Engineer: The target is a TfoX N-terminal domain-containing protein from the Terrabacteria group.

Target sequence: MIGGPTEARFWSVAEPLLADAAVTRSTMMGLPCLRADGRFFASFDRRNTALLVKLPAARVDELVESGAAEPFAPSGRRFREWASIGSGRPDAWPALLREAFAFVAGQGSSGD

Starting nanobody, numbered sequentially: EVQLVESGGGLVQAGGSLRLSCVASGITYSLDSMAWYRQPPGNERDWVATIIGGNTYYADSVKGRFTVSRDNAKNTLYLQMNSLEPEDTATYYCWDMYHDIWGQGTLVTVSS

This is the structural model for those sequences.
């Protein structure tokens, strides 16, 4: 079973970002995802029905501590720069997606 | 300093087999979140197979023909490719999601 309405929501929320020439659709570890200039920054985790976003480690810690996100640790070892956001708070997805895009796009900039 | 080096590519006839290796070097390594991708000539890099959290996943186009495995004692990820088809012609890359690093790639050419 594919994620159904929740996966469709991921793509709907992603749509404005796909207008940017730097943003492309892709597959991350078998999951639908977005890249910014070839760098993964967001994915829909079909296995847990959740948004995955790449963010600075301190920001991930903040979201997890507040309960806004879950740690991403599919092998038991926590990814420090990835956060998992369940479909129970879909209003949080657009802002976090934009934040992840900005983070990954900034990694390619000097002097920022 | 962490590096991934792929090897085992070459020219093979349709119906043949190849085994690719991806050797990880650097500090103490665990191959617990790894994937194979391939880039056909003139195309984007496509997902092939994943080993993560004790599970394996495969793109539909390779399911039943390719097998991903690992030997953590040798810090090596493998891709066994059987029943090769001309459409499998590509440069194959391994990706370590935890460290977010790619190998340099190994070329596989499948001739009819």
């Amino acid at each position: 079973m594919i994620g159904g309405p929740t996966e469709a929501r991921f793509w709907s929320v992603a749509e404005p970002l796909l207008a940017d020439a730097a943003v492309t659709r892709s597959t991350m570890m078998g999951l639908p995802c977005l890249r910014a200039d070839g760098r993964f920054f967001a994915s829909f985790d079909r296995r847990n029905t959740a948004l995955l976003v790449k963010l600075p480690a301190a920001r991930v810690d903040e979201l997890v501590e507040s309960g806004a996100a879950e740690p991403f640790a599919p092998s038991g070892r926590r990814f420090r720069e990835w956060a998992s956001i369940g479909s129970g708070r879909p209003d949080a997805w657009p802002a976090l997606l934009r934040e992840a895009f900005a983070f990954v796009a900034g990694q390619g900039s000097s002097g920022d | 300093e962490v590096q991934l080096v792929e090897s085992g590519g070459g020219l093979v006839q349709a119906g043949g087999s190849l085994r690719l290796s991806c050797v990880a070097s650097g500090i103490t390594y665990s191959l617990d979140s790894m994937a194979w991708y391939r880039q056909p000539p003139g195309n984007e890099r496509d997902w092939v197979a994943t080993i993560i959290g004790g599970n394996t996943y495969y793109a539909d186009s390779v399911k039943g023909r390719f097998t991903v495995s690992r030997d953590n004692a040798k810090n090596t990820l493998y891709l066994q490719m059987n029943s090769l088809e001309p459409e499998d012609t590509a440069t194959y890359y391994c990706w370590d999601m935890y460290h977010d690093i790619w190998g340099q790639g190994t070329l596989v050419t499948v001739s009819s």

Analyst: All structures and binding effects here are computed, not measured.

Engineer: Is the binder's Y29→V variant predicted to be a stronger binder?

Analyst: No, it should bind about as well. Neither side chain makes steady target contact from this CDR1 position. The binder's D32 hydrogen-bonds to target S75 differently, but the starting design remains the reference.

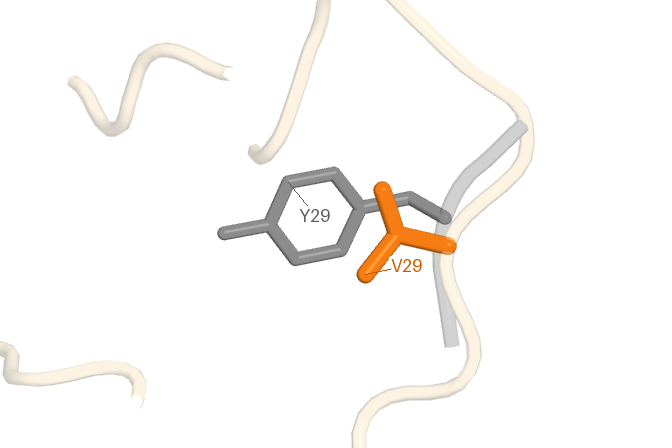
Y29→V has no target residue near enough to draw; close-ups show old side chains in gray, new ones in orange and target residues in blue. Here and below, any dashes link polar atoms that lie close in one sampled model; the description keeps to bonds found in a majority of the models.

Engineer: Is D32→S in CDR1 bad news for predicted binding?

Analyst: Yes, very bad news. D32 rests against target S75, hydrogen-bonds to it through the backbone and forms a salt bridge with target R77. Serine yields no reliable pose, probably because it lacks the charge to pair with arginine.

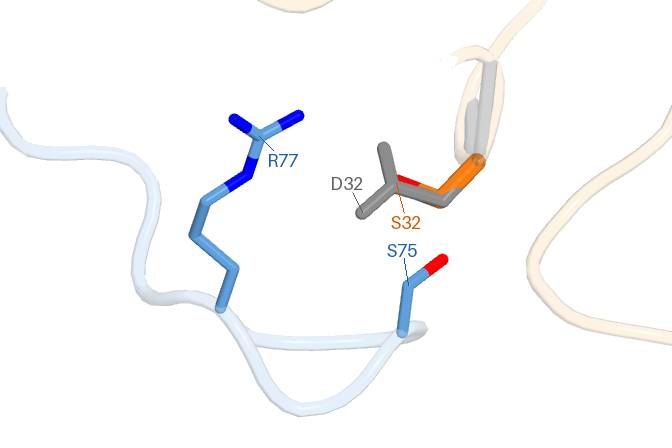
D32→S, overlaid on the reference pose, beside target S75 and R77.

Engineer: Is modelled binding enhanced by I52→L, Y57→F and M97→L together?

Analyst: No, it is greatly diminished, and the binder has no convincing placement. In CDR2, I52 lies against target P74 and Y57 against target R47. In CDR3, M97 nestles among target M28, M29, F72, F79 and W82. Branched leucine may fit that hydrophobic pocket less well than flexible methionine, but any of the substitutions could be responsible.

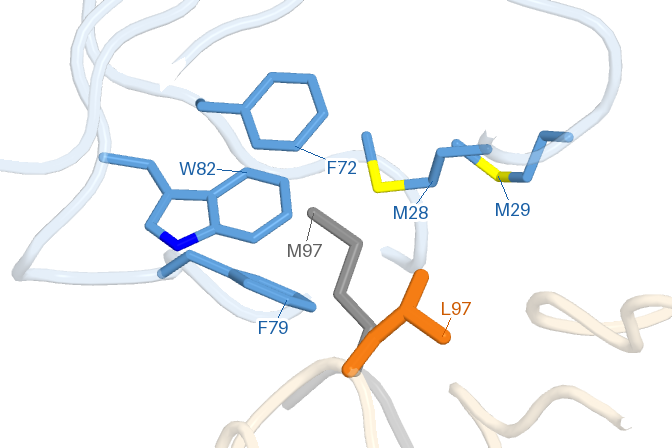
M97→L among target M28, M29, F72, F79 and W82.

Engineer: Report the expected binding outcome of A35→I relative to the reference.

Analyst: Likely severely impaired. The methyl group of A35, in CDR1, touches target M29, and isoleucine leaves the pose uncertain. I infer that there is little room here for a larger side chain, even a hydrophobic one.

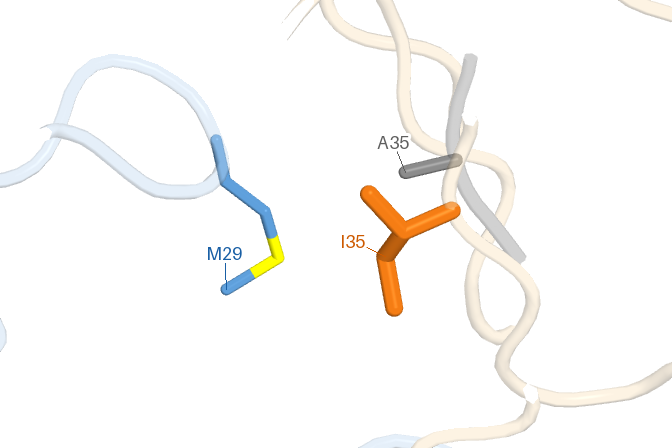
A35→I next to target M29.

Engineer: True or false: W95→V would boost predicted affinity.

Analyst: False; it falls steeply. W95 in CDR3 spreads its ring across target M28, M29 and F40. Valine is presumably too small to cover that nonpolar surface, and no dependable complex emerges.

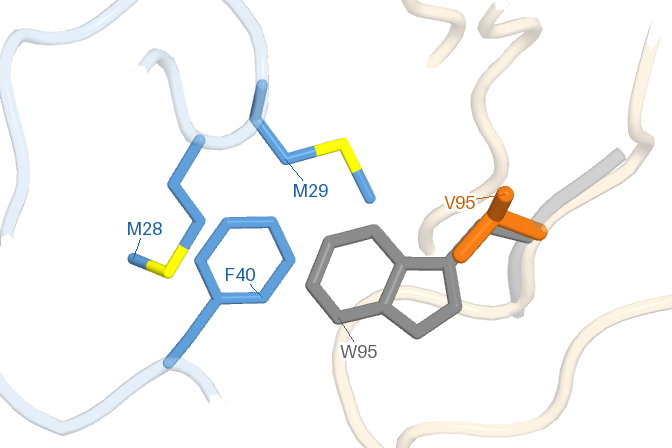
W95→V, overlaid on the reference pose, with target M28, M29 and F40.

Engineer: Would A35→M, I52→F and Y98→Q leave the binder binding any differently?

Analyst: Yes, much more weakly in the prediction, with no settled pose. The first two add bulk where the binder meets target M29 and P74. The third removes a CDR3 ring that lies against target R77 and F79. Crowding and lost aromatic contact are both plausible, and I cannot separate them.

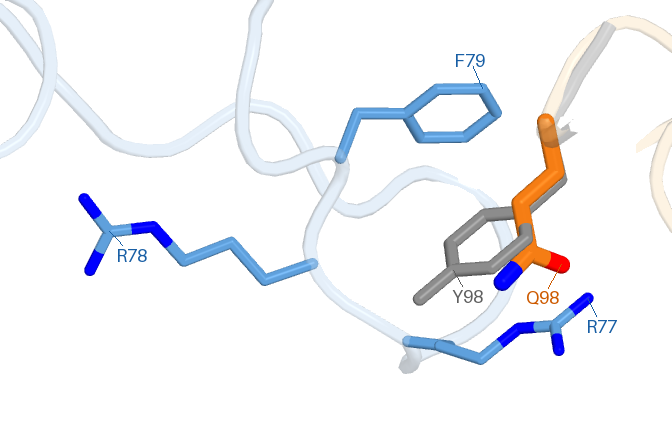
Y98→Q, overlaid on the reference pose, near target R77, R78 and F79.

Engineer: Is the variant with A35→P, Y98→K and D100→H a stronger binder?

Analyst: No, it is predicted to be far weaker and cannot be placed reliably. D100 in CDR3 forms a salt bridge with target K54, which histidine cannot reproduce. Lysine brings positive charge toward target R77, and proline may distort the backbone facing target M29. Their individual shares are unknown.

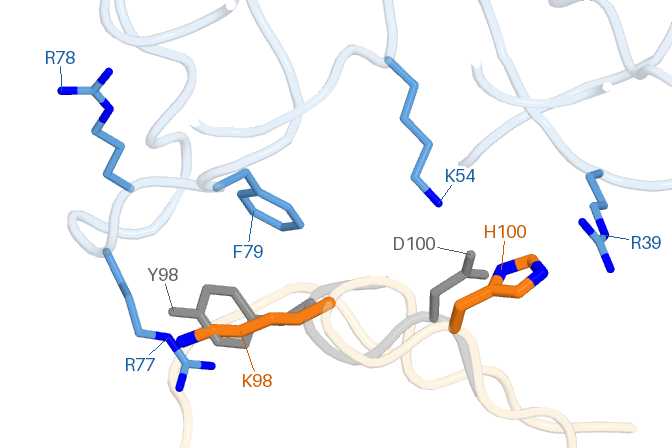
Y98→K and D100→H, overlaid on the reference pose, with target K54, R77 and F79.

Engineer: Are D32→G, A35→P and Y57→L together bad news for binding?

Analyst: Yes, the prediction is much worse, with an unresolved pose. Glycine gives up the acid that pairs with target R77, proline again faces target M29, and leucine replaces the ring against target R47. The result fits the earlier loss of that acid, without isolating it.

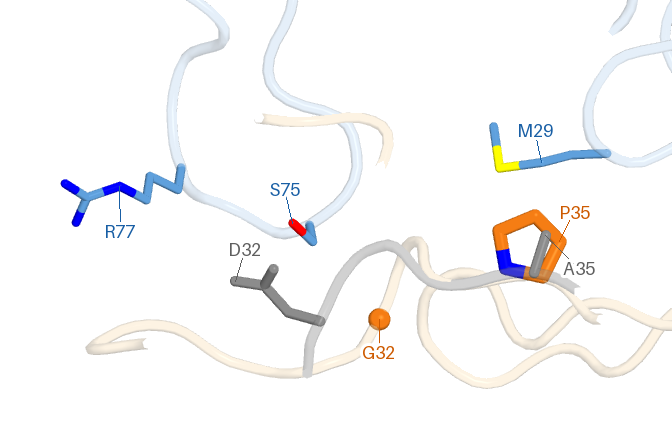
D32→G and A35→P with target M29, S75 and R77.

Engineer: Is binding enhanced by S33→T, G53→P and Y57→W?

Analyst: No, predicted binding is sharply diminished, despite some new contacts. The binder's T33 keeps serine's contact with target F79 and adds M29. Its W57 leaves target R47 to touch M29 and hydrogen-bond to that residue's backbone.

Proline, which has no backbone NH, still touches target S75 but loses G53's backbone hydrogen bond to it. The binder's A35 also loses contact with target M29, and its D32 sits differently at target S75. These shifts may outweigh the gains, though no single substitution can be blamed.

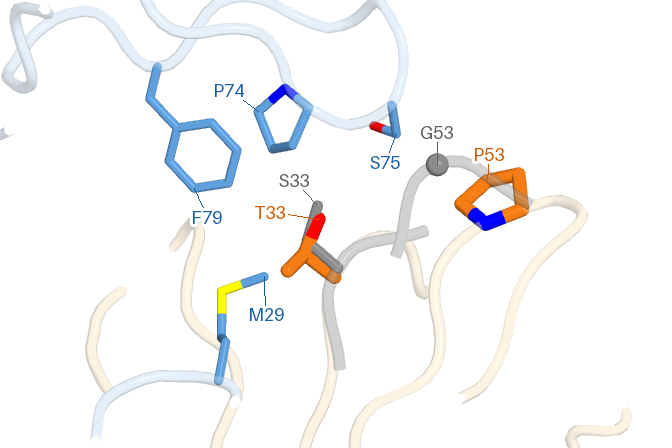
S33→T and G53→P with target M29, P74, S75 and F79.

Engineer: Report the expected outcome of M97→H.

Analyst: Likely heavily impaired relative to the reference, with no trustworthy pose. A rigid, polar ring probably suits the target's pocket of methionines and aromatics poorly, whereas methionine can bend to fill it.

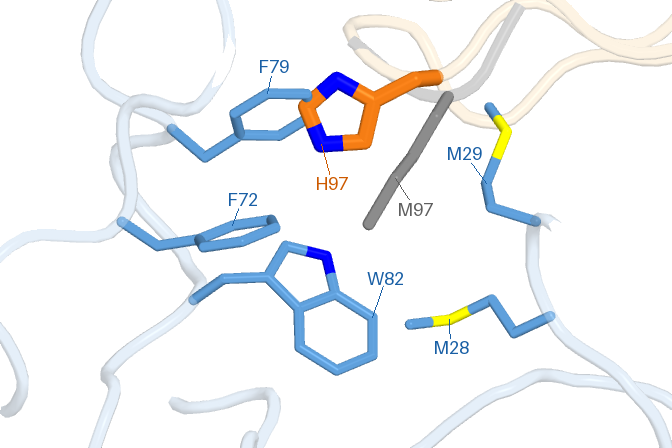
M97→H, overlaid on the reference pose, among target M28, M29, F72, F79 and W82.

Engineer: True or false: S33→I, I52→R and G53→R would boost affinity.

Analyst: False; computed affinity drops a long way, and no clear binding arrangement remains. The original residues meet target F79, P74 and S75, respectively. All the replacements are larger, and the arginines add positive charge near a target loop already carrying R77 and R78. Crowding or repulsion could explain the combined result.

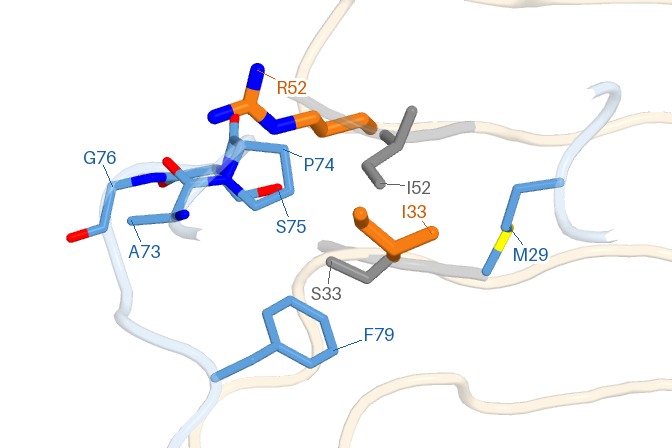
I52→R and S33→I, overlaid on the reference pose, near target M29, P74, S75 and F79.

Engineer: Would M34→I in CDR1 change how the binder binds?

Analyst: Yes, it is predicted to bind more strongly, and this design becomes the reference. Both residues only graze target M29, so the contacts don't explain the gain. This position usually points into a nanobody's core, so an indirect effect on CDR1 is possible.

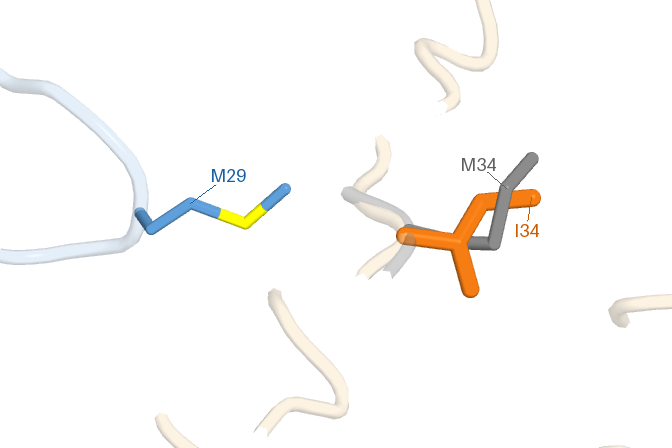
M34→I near target M29.

Engineer: Is the D32→E variant a stronger binder?

Analyst: No, it is expected to bind about as well, and the reference stays. Glutamate preserves the packing and backbone hydrogen bond with target S75 and the salt bridge with target R77. Given the serine result, charge seems to matter more than exact length.

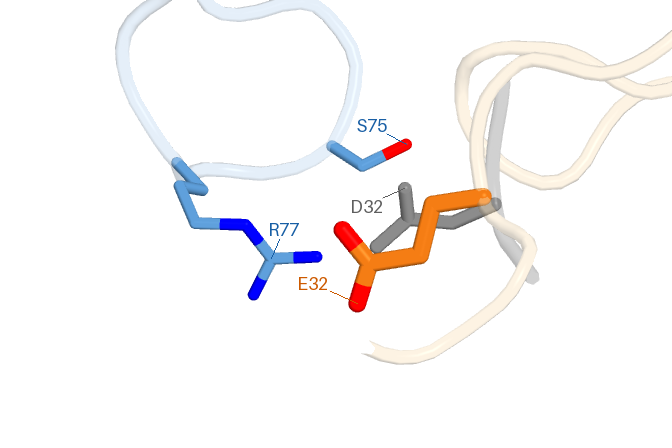
D32→E beside target S75 and R77.

Engineer: Are Y29→V, I34→M and N55→S together bad news for binding?

Analyst: Yes, predicted binding weakens. In the current reference, the binder's Y29 leans on target R77, and valine loses that contact. Binder position 55, in CDR2, has no steady contact either way. The binder's D32 and G53 lose their backbone hydrogen bonds to target S75, though D32 gains a different bond to it. Undoing the helpful isoleucine may contribute.

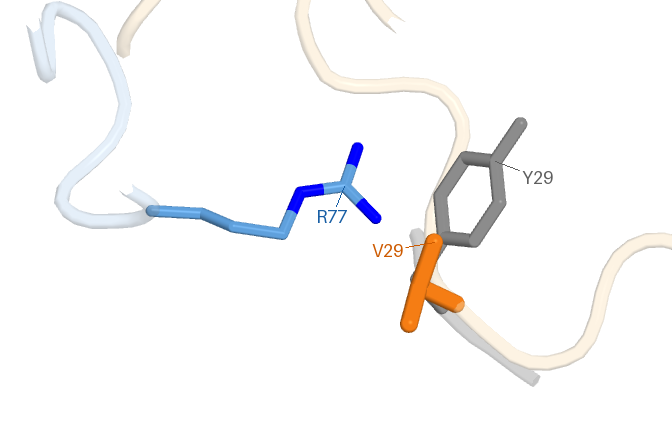
Y29→V near target R77.

Engineer: Is binding enhanced by Y29→V alone on this reference?

Analyst: No, it is essentially unaltered in the prediction. The contact with target R77 goes, while the binder's I52 gains contact with target M29 and its W102 with target F40. The valine alone therefore doesn't account for the previous decline.

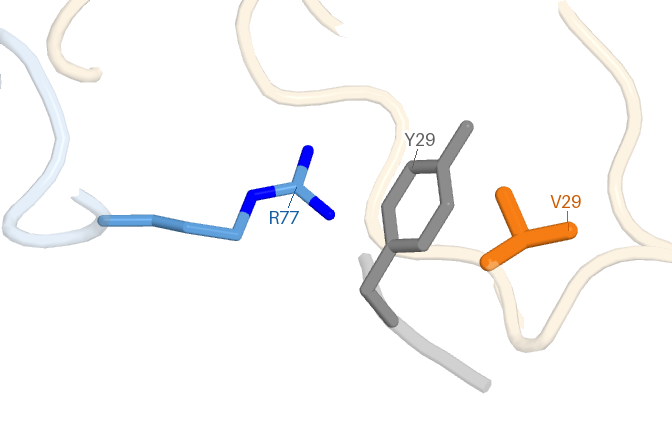
Y29→V as a single substitution, with target R77.

Engineer: Report the expected outcome of I34→L.

Analyst: Likely impaired relative to the reference. Leucine, like isoleucine, only brushes target M29, so the contacts offer no explanation. Isoleucine outperforms both leucine and methionine in single substitutions, suggesting that branching next to the backbone helps in this setting.

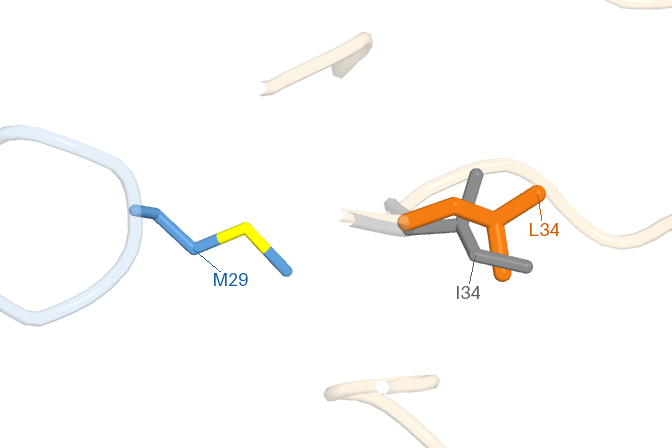
I34→L near target M29.

Engineer: True or false: Y29→F would boost affinity.

Analyst: False; predicted affinity stays level, and the reference is unchanged. Phenylalanine keeps the ring against target R77, so the hydroxyl appears dispensable. The valine results suggest the ring is optional too.

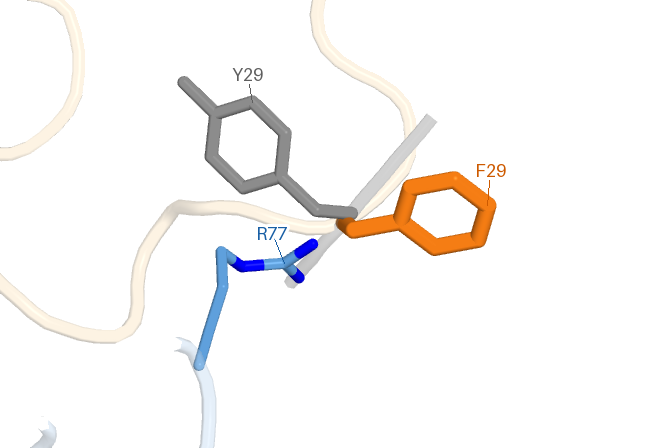
Y29→F beside target R77.

Engineer: Would I34→M, T50→N and N55→S leave the binder binding any differently?

Analyst: Yes, more strongly according to the prediction, so this becomes the reference. In CDR2, N50 lies against target M29 just as threonine does. The binder's M34 still only skims target M29, and its S55 has no steady contact. The other two substitutions also appear in a weaker design, which points toward T50→N, but it is never tested alone and the contacts don't explain the gain.

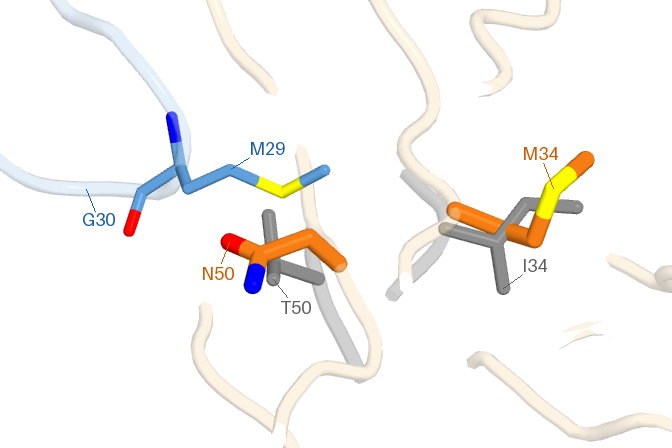
T50→N and I34→M near target M29 and G30.

Engineer: Which design is best overall, and what does this target want?

Analyst: That last design, which differs from the start only by T50→N and N55→S. It has a confidently modelled interface and is predicted to bind far better than the start.

Final sequence: EVQLVESGGGLVQAGGSLRLSCVASGITYSLDSMAWYRQPPGNERDWVANIIGGSTYYADSVKGRFTVSRDNAKNTLYLQMNSLEPEDTATYYCWDMYHDIWGQGTLVTVSS

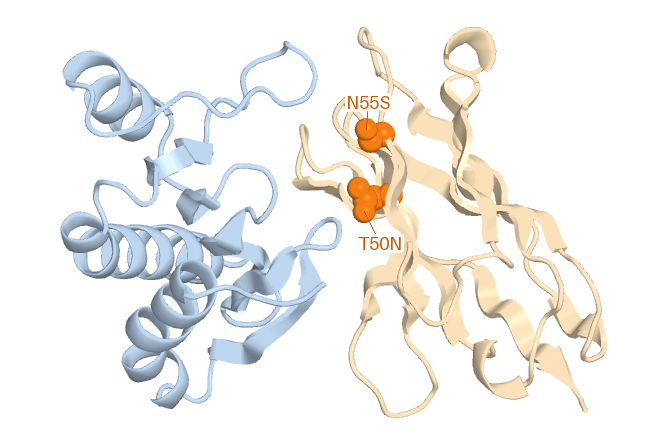
The final complex, with the target pale blue, the binder pale orange and side chains that differ from the start as orange spheres.

Analyst: The predictions favor close hydrophobic packing around target M28 and M29. On the binder, that means a large aromatic at 95, flexible methionine at 97 and small alanine at 35. The framework's Y37, W47 and W102 also cover this region and target F40, though they are never varied.

They also favor an acid, either aspartate or glutamate, at binder position 32 opposite target R77. The binder's D100 against target K54, Y98 against target R77 and F79, and S33, I52, G53 and Y57 look worth keeping, though they are changed only in combinations.

Binder position 29 is tolerant. Isoleucine helps at 34 in the starting design, but the best combination has M34, N50 and S55. The predictions argue against bulk at 35, a small residue at 95, a polar ring at 97 and loss of the charge at 32, and more tentatively against prolines or added positive charge at the interface.